Nanobody substitutions against the MsrB domain of Vibrio cholerae MsrA/MsrB

The target is the MsrB domain of peptide methionine sulfoxide reductase MsrA/MsrB from Vibrio cholerae serotype O1.

Target sequence: DEQIRAKLTSLQYKVTQRDGTERPFDNEYWDNKEEGIYVDIVSGEPLFSSTDKYDSKTGWPSFTQPLNSSYIVTKDDNSLFYTRTEVRSRFADSHLGHVFNDGPAPTGLRYCMNSAAMRFIPK

Starting nanobody binder, numbered sequentially: AVQLQASGGGFVQPGGSLRLSCAASGFTSSYYYMGWFRQAPGKEREFVSAIRWSDGSTYYADSVKGRFTISRDNSKNTVYLQMNSLRAEDTATYYCAAWAEMPSRPDDLYYWGQGTQVTVSS

Computed backbone of the complex, before any changes:
Amino acid sequence: DEQIRAKLTSLQYKVTQRDGTERPFDNEYWDNKEEGIYVDIVSGEPLFSSTDKYDSKTGWPSFTQPLNSSYIVTKDDNSLFYTRTEVRSRFADSHLGHVFNDGPAPTGLRYCMNSAAMRFIPK
Amino acid sequence: AVQLQASGGGFVQPGGSLRLSCAASGFTSSYYYMGWFRQAPGKEREFVSAIRWSDGSTYYADSVKGRFTISRDNSKNTVYLQMNSLRAEDTATYYCAAWAEMPSRPDDLYYWGQGTQVTVSS
Repeated sequence: DEQIRAKLTSLQYKVTQRDGTERPFDNEYWDNKEEGIYVDIVSGEPLFSSTDKYDSKTGWPSFTQPLNSSYIVTKDDNSLFYTRTEVRSRFADSHLGHVFNDGPAPTGLRYCMNSAAMRFIPK
Repeated sequence: AVQLQASGGGFVQPGGSLRLSCAASGFTSSYYYMGWFRQAPGKEREFVSAIRWSDGSTYYADSVKGRFTISRDNSKNTVYLQMNSLRAEDTATYYCAAWAEMPSRPDDLYYWGQGTQVTVSS
């Protein structure tokens, strides 16, 4: 934990290690349209591709599916009066965001992610 | 900044009805919940009802199901709480609240309006 804290900004640490959430429309990648991939900020594991990114109009970067489901872990989040599905990275165990069932066809999924949990690598 | 303005409280006899409204400004996304909490003197604040702004899904505390109906007017960024068959135990200060869908922590991005008093007594 001390090594992770030393490598990350306060915001990155709050999001990935303390389940924090960035402000909508005030984060690095919400409107990023460049081609490339998004990797975990802690481990560098590949999470999402720009080809799966879409404008959900939520103010957070949103994806229809992960690059490879083996890098993604989901679990129930019962912290409010309803249940949501939290998304974490498999190897770094970083909090990334949540996945919702209101996404576009064909997957129907919206992976709603914090920019601070990821780093974009241009193609 | 998000601002919420609640209104519609008042005094009513048991079995009566009231309609609360809460107008919002400063929202930049449709991915929010808006809803109502209430607090009676000497008690903790409790959830009453919420509506998911993106798809209109509604949620109710068991104590108000069948009596209260939450609705919205998207063009005015306003939610309404129609309260029917009011009982003495519904007496409380009612607070409008809004919160984003993404936060994992309960107090991240929550916004609260000022309370409006509802009193149910004969």

All structures and binding changes here are computational predictions, not measurements.

In the binder's CDR3, Pro103 rests against target Thr21 and hydrogen-bonds through its backbone to target Arg84, while Ser104 and Pro106 only graze the surface. How does P103V+S104T+P106Y alter modelled recognition of the target?

Prediction: Recognition improves slightly, making this the best design so far. Binder Val103 keeps the backbone bond, while Thr104 and Tyr106 pack against target Asp19 and Leu80, respectively. The larger side chains may fill the interface better, but none can be credited individually.

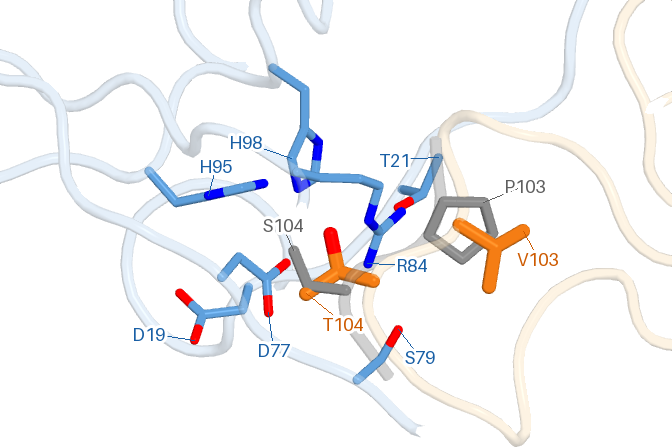
S104T and P103V near target Asp19, Thr21 and Arg84, with old side chains gray, new ones orange and target residues blue. Only one of the repeated predictions is pictured each time, with dashes for its possible hydrogen bonds; the text follows the consensus of the predictions, so the two can differ.

Binder Asp108 now forms a salt bridge with target Lys14 and a hydrogen bond to the target's Thr21 backbone. Is the D108Y mutant likely to gain or lose affinity?

Prediction: Likely neither, and the substitution is not kept. Binder Tyr108 has no lasting contact, so the aspartate's bonds seem dispensable, or are offset by adjustments elsewhere.

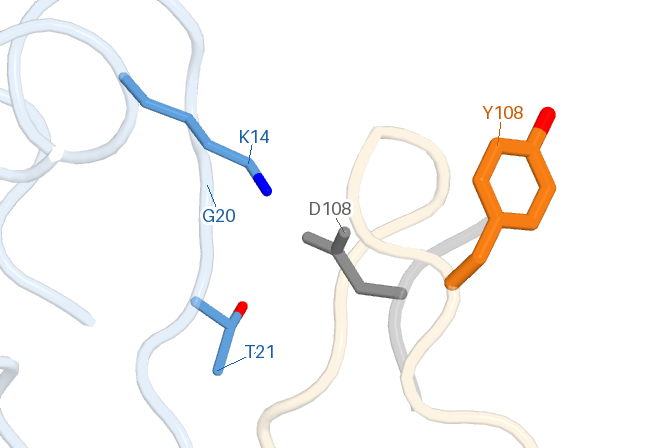
D108Y beside target Lys14, Gly20 and Thr21.

Binder Tyr110, in CDR3, has no consistent target contact. Is Y110F expected to enhance or reduce affinity?

Prediction: It is expected to be slightly enhancing, and is carried forward. Binder Phe110 lacks the hydroxyl and likewise finds no regular partner here, so the contacts do not explain the gain.

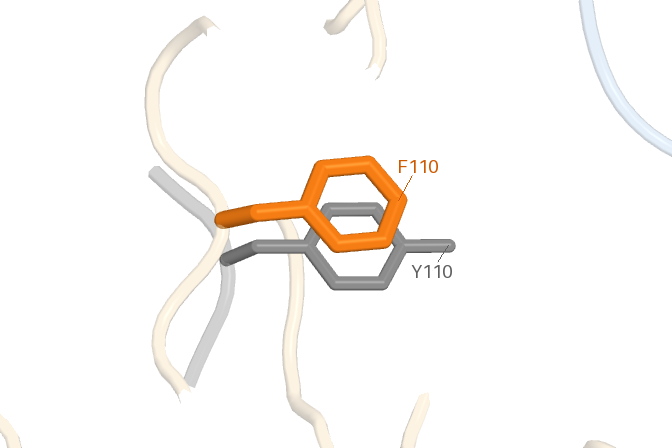
Y110F, with no target residue close enough to draw.

Binder Thr104 touches target Asp19 and makes a backbone hydrogen bond to target Ser79, while binder Tyr106 lies against target Leu80. Any predicted binding penalty from T104S+Y106R?

Prediction: None, and no bonus either, so the best design so far stands. Serine preserves both of threonine's contacts, suggesting that the methyl group matters little. Arginine only brushes target Leu80 and Phe81.

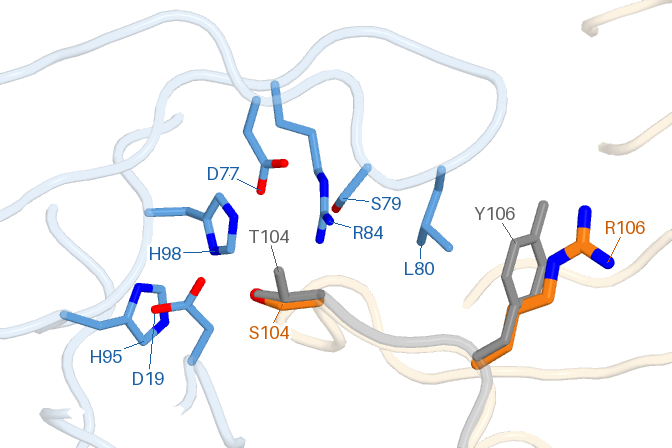
T104S+Y106R near target Asp19, Ser79 and Leu80.

Binder Val103 hydrogen-bonds through its backbone to target Arg84. Would V103A help or hurt the modelled interaction?

Prediction: Neither, really, and valine stays. Alanine makes the same bond, so the backbone probably matters more here than the size of the side chain.

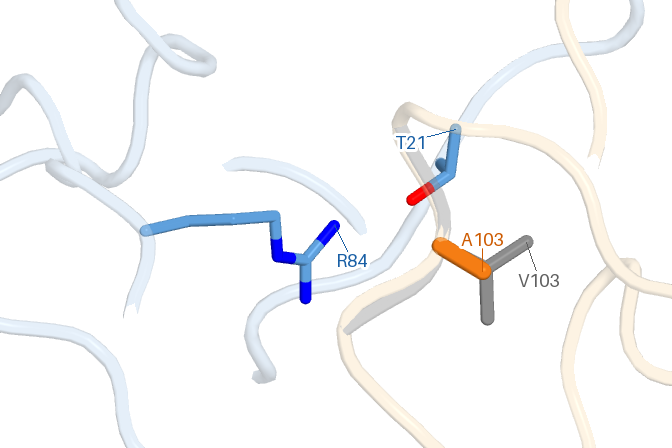
V103A beside target Thr21 and Arg84.

In the binder's CDR1, Ser29 skims target Phe25, Lys57 and Thr58, and Tyr33 packs against target Phe81 and Tyr82. Is it true that S29F+Y33N would leave predicted binding unaffected?

Prediction: No, it would rise slightly, and both substitutions are kept. Binder Phe29 has no stable contact, and Asn33 only grazes target Tyr82. The benefit may be indirect, since binder Tyr31, Tyr32 and Phe37 gain packing against target Phe25, Pro24 and Phe81, respectively, although other contacts disappear.

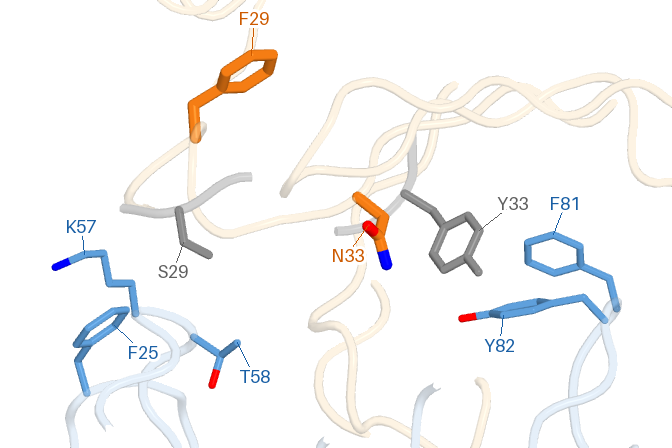
S29F+Y33N near target Phe25, Phe81 and Tyr82.

Binder Trp99 packs against target Phe81 and hydrogen-bonds to target Tyr82. Binder Thr104 bonds to target Asp19 and Ser79, and binder Tyr106 touches target Leu80 and bonds to the target's Phe81 backbone. How does W99V+T104H+Y106F alter modelled recognition?

Prediction: Recognition worsens, and the mutant is set aside. Histidine adds contacts, including a hydrogen bond to target Asp77, but valine scarcely reaches target Phe81 and phenylalanine loses tyrosine's hydrogen bond. These losses plausibly outweigh the additions.

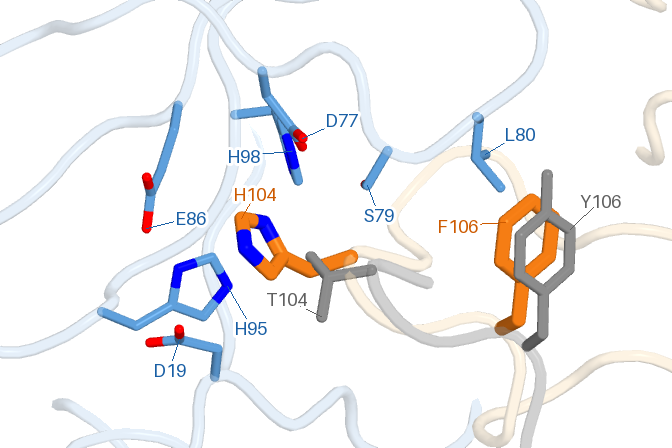
T104H and Y106F near target Asp19, Asp77, Ser79 and Leu80.

Binder Ala100 touches target Trp60, while binder Met102 nestles among target Trp60, Gly97, Cys112, Met113 and Asn114. Binder Thr104 bonds to target Asp19 and Ser79. Is A100M+M102W+T104H likely to gain or lose affinity?

Prediction: It is likely to lose a great deal, and is discarded. No reliable binding arrangement emerges, so new contacts cannot be described. All three side chains grow, making crowding a possible cause.

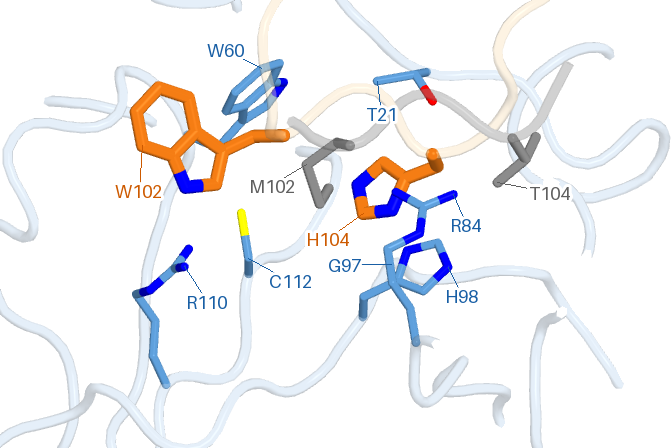
M102W and T104H with target Trp60, His98 and Cys112.

Binder Ser54, in CDR2, makes no persistent target contact. Is S54I expected to enhance or reduce affinity?

Prediction: It is expected to be enhancing, and joins the best design so far. Isoleucine lightly touches target Ser56 and Thr58. It may cover a little more surface, but such faint contacts do not fully explain the gain.

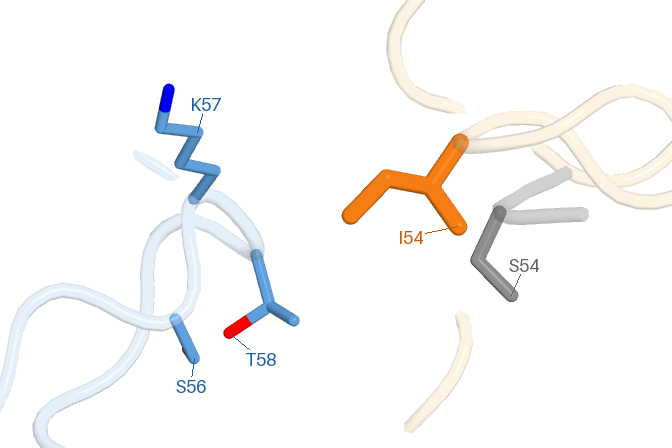
S54I beside target Ser56, Lys57 and Thr58.

Binder Ile54 brushes target Ser56 and Thr58, binder Arg105 hydrogen-bonds to the target's Arg18 backbone, and binder Leu109 rests against target Thr21 and Arg23. Any predicted binding penalty from I54Y+R105F+L109Y?

Prediction: Yes, a large one, so none is kept. Binder Tyr54 meets target Asn101 and Asp102, binder Phe105 meets target Leu80 and Phe81, and binder Tyr109 meets target Arg23 and Pro24. The arginine's bond is lost and the nanobody shifts, suggesting that the earlier arrangement cannot accommodate these rings together.

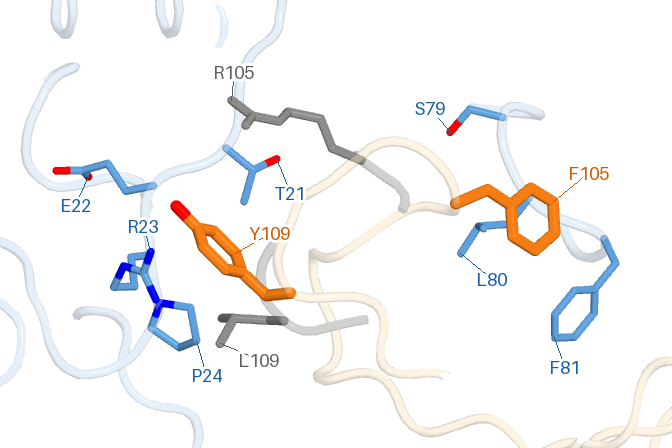
R105F and L109Y near target Arg23, Pro24, Leu80 and Phe81, with the old binder laid onto the new pose.

Binder Met102 fills the site around target Trp60 and Cys112, binder Thr104 bonds to target Asp19 and Ser79, and binder Tyr106 engages target Leu80 and Phe81. Would M102Q+T104L+Y106E help or hurt the modelled interaction?

Prediction: It would hurt greatly, and the mutant is dropped. Glutamine hydrogen-bonds to target His98 and Cys112 but lacks methionine's packing against target Gly97, Met113 and Asn114. Leucine adds packing but loses the bond to target Asp19, and glutamate hardly reaches target Leu80. The new polar bonds may be a poor exchange for nonpolar packing, though no single cause is isolated.

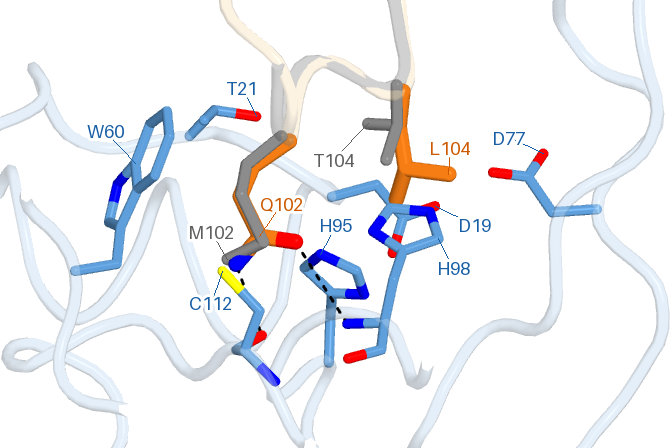
M102Q and T104L near target Asp19, Trp60, His98 and Cys112.

Binder Leu109 contacts target Thr21 and Arg23, and binder Phe110 by now packs against target Leu80 and Phe81. Is it true that L109Y+F110V would leave predicted binding unaffected?

Prediction: No, it would drop sharply, and neither substitution is retained. Tyrosine keeps leucine's partners and adds a hydrogen bond to target Lys14, while valine loses steady contact. Lost hydrophobic packing or tyrosine's bulk could unsettle CDR3, where binder Thr104 also loses its bond to target Ser79.

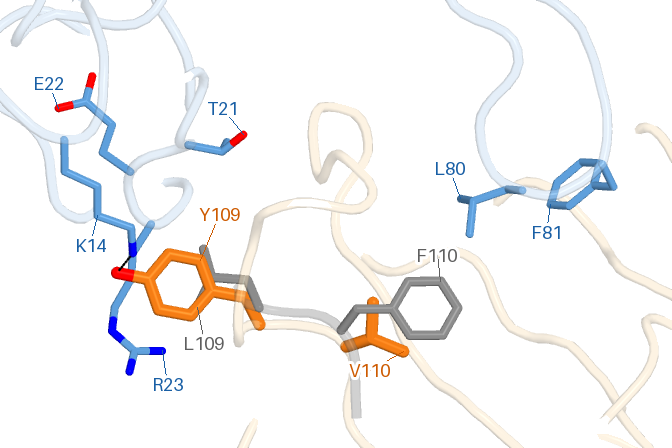
L109Y+F110V near target Lys14, Arg23, Leu80 and Phe81.

Binder Trp99 lies against target Phe81. How does W99T alter modelled recognition?

Prediction: Recognition worsens, so tryptophan stays. Threonine scarcely reaches target Phe81, and new packing there by binder Asn33 and Ala50 apparently cannot compensate. This single substitution suggests a need for a large ring, consistent with the earlier mutant containing W99V.

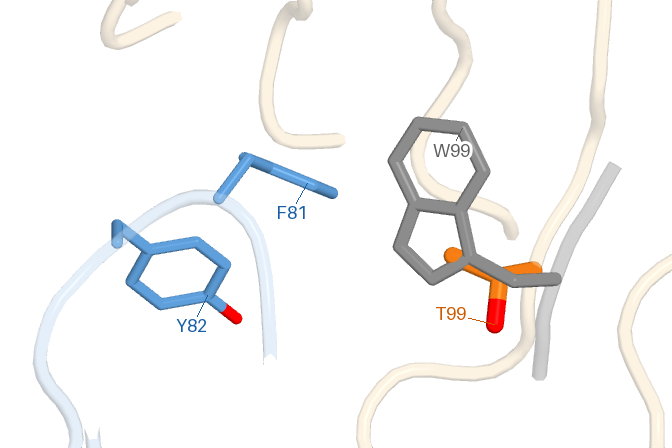
W99T beside target Phe81 and Tyr82.

Binder Ile54 grazes target Ser56 and Thr58, while binder Met102 packs among target Trp60, Gly97, Cys112, Met113 and Asn114. Is I54T+M102K likely to gain or lose affinity?

Prediction: It is likely to lose heavily, and is not adopted. Threonine only skims target Asp102. Lysine still touches target Trp60 and Cys112 and hydrogen-bonds to target Asn114, but the nanobody shifts and binder Arg52 loses its salt bridge to target Asp102. Placing a charge in methionine's largely nonpolar site may be costly, though losing isoleucine could contribute.

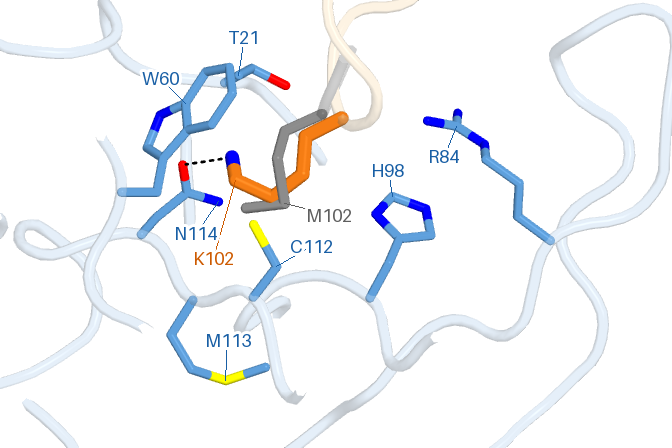
M102K among target Trp60, Cys112, Met113 and Asn114.

The best design overall carries S29F+Y33N+S54I+P103V+S104T+P106Y+Y110F. It is predicted to bind far better than the starting nanobody, with moderate confidence in the modelled interface.

Final sequence: AVQLQASGGGFVQPGGSLRLSCAASGFTFSYYNMGWFRQAPGKEREFVSAIRWIDGSTYYADSVKGRFTISRDNSKNTVYLQMNSLRAEDTATYYCAAWAEMVTRYDDLFYWGQGTQVTVSS

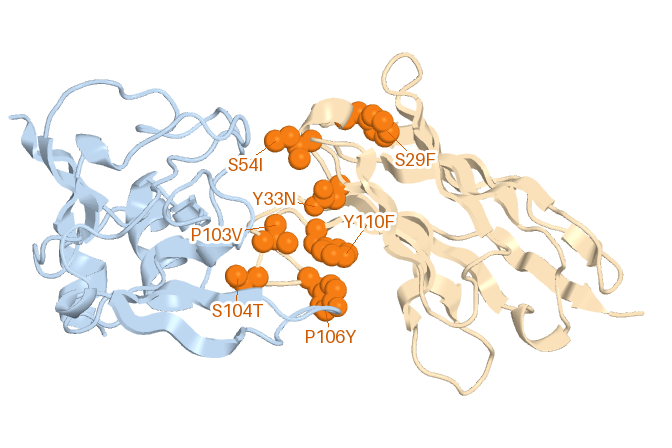
The final complex, with the target pale blue, the binder pale orange and side chains that differ from the start as orange spheres.

The predictions favor a binder whose CDR3 carries most of the interface. Binder Met102 supplies a flexible, uncharged side chain beside target Trp60 and Cys112, and aromatic binder residues Trp99, Tyr106 and Phe110, with framework Phe37 and Phe47, cover the target's Leu80 and Phe81 patch. Binder Glu101 and Arg52 form salt bridges with target Arg110 and Asp102, respectively, though neither is tested by substitution. Elsewhere on the binder, the predictions favor isoleucine at 54 and accept valine or alanine at 103 and threonine or serine at 104. Tyrosine is tolerated at 108, as is arginine at 106 alongside Ser104.

The clearest thing to avoid is shrinking binder Trp99. The predictions also disfavor bulky, polar or charged replacements for binder Met102, larger residues at 104, tyrosine at 109 and valine at 110, although each of these warnings rests on combined substitutions.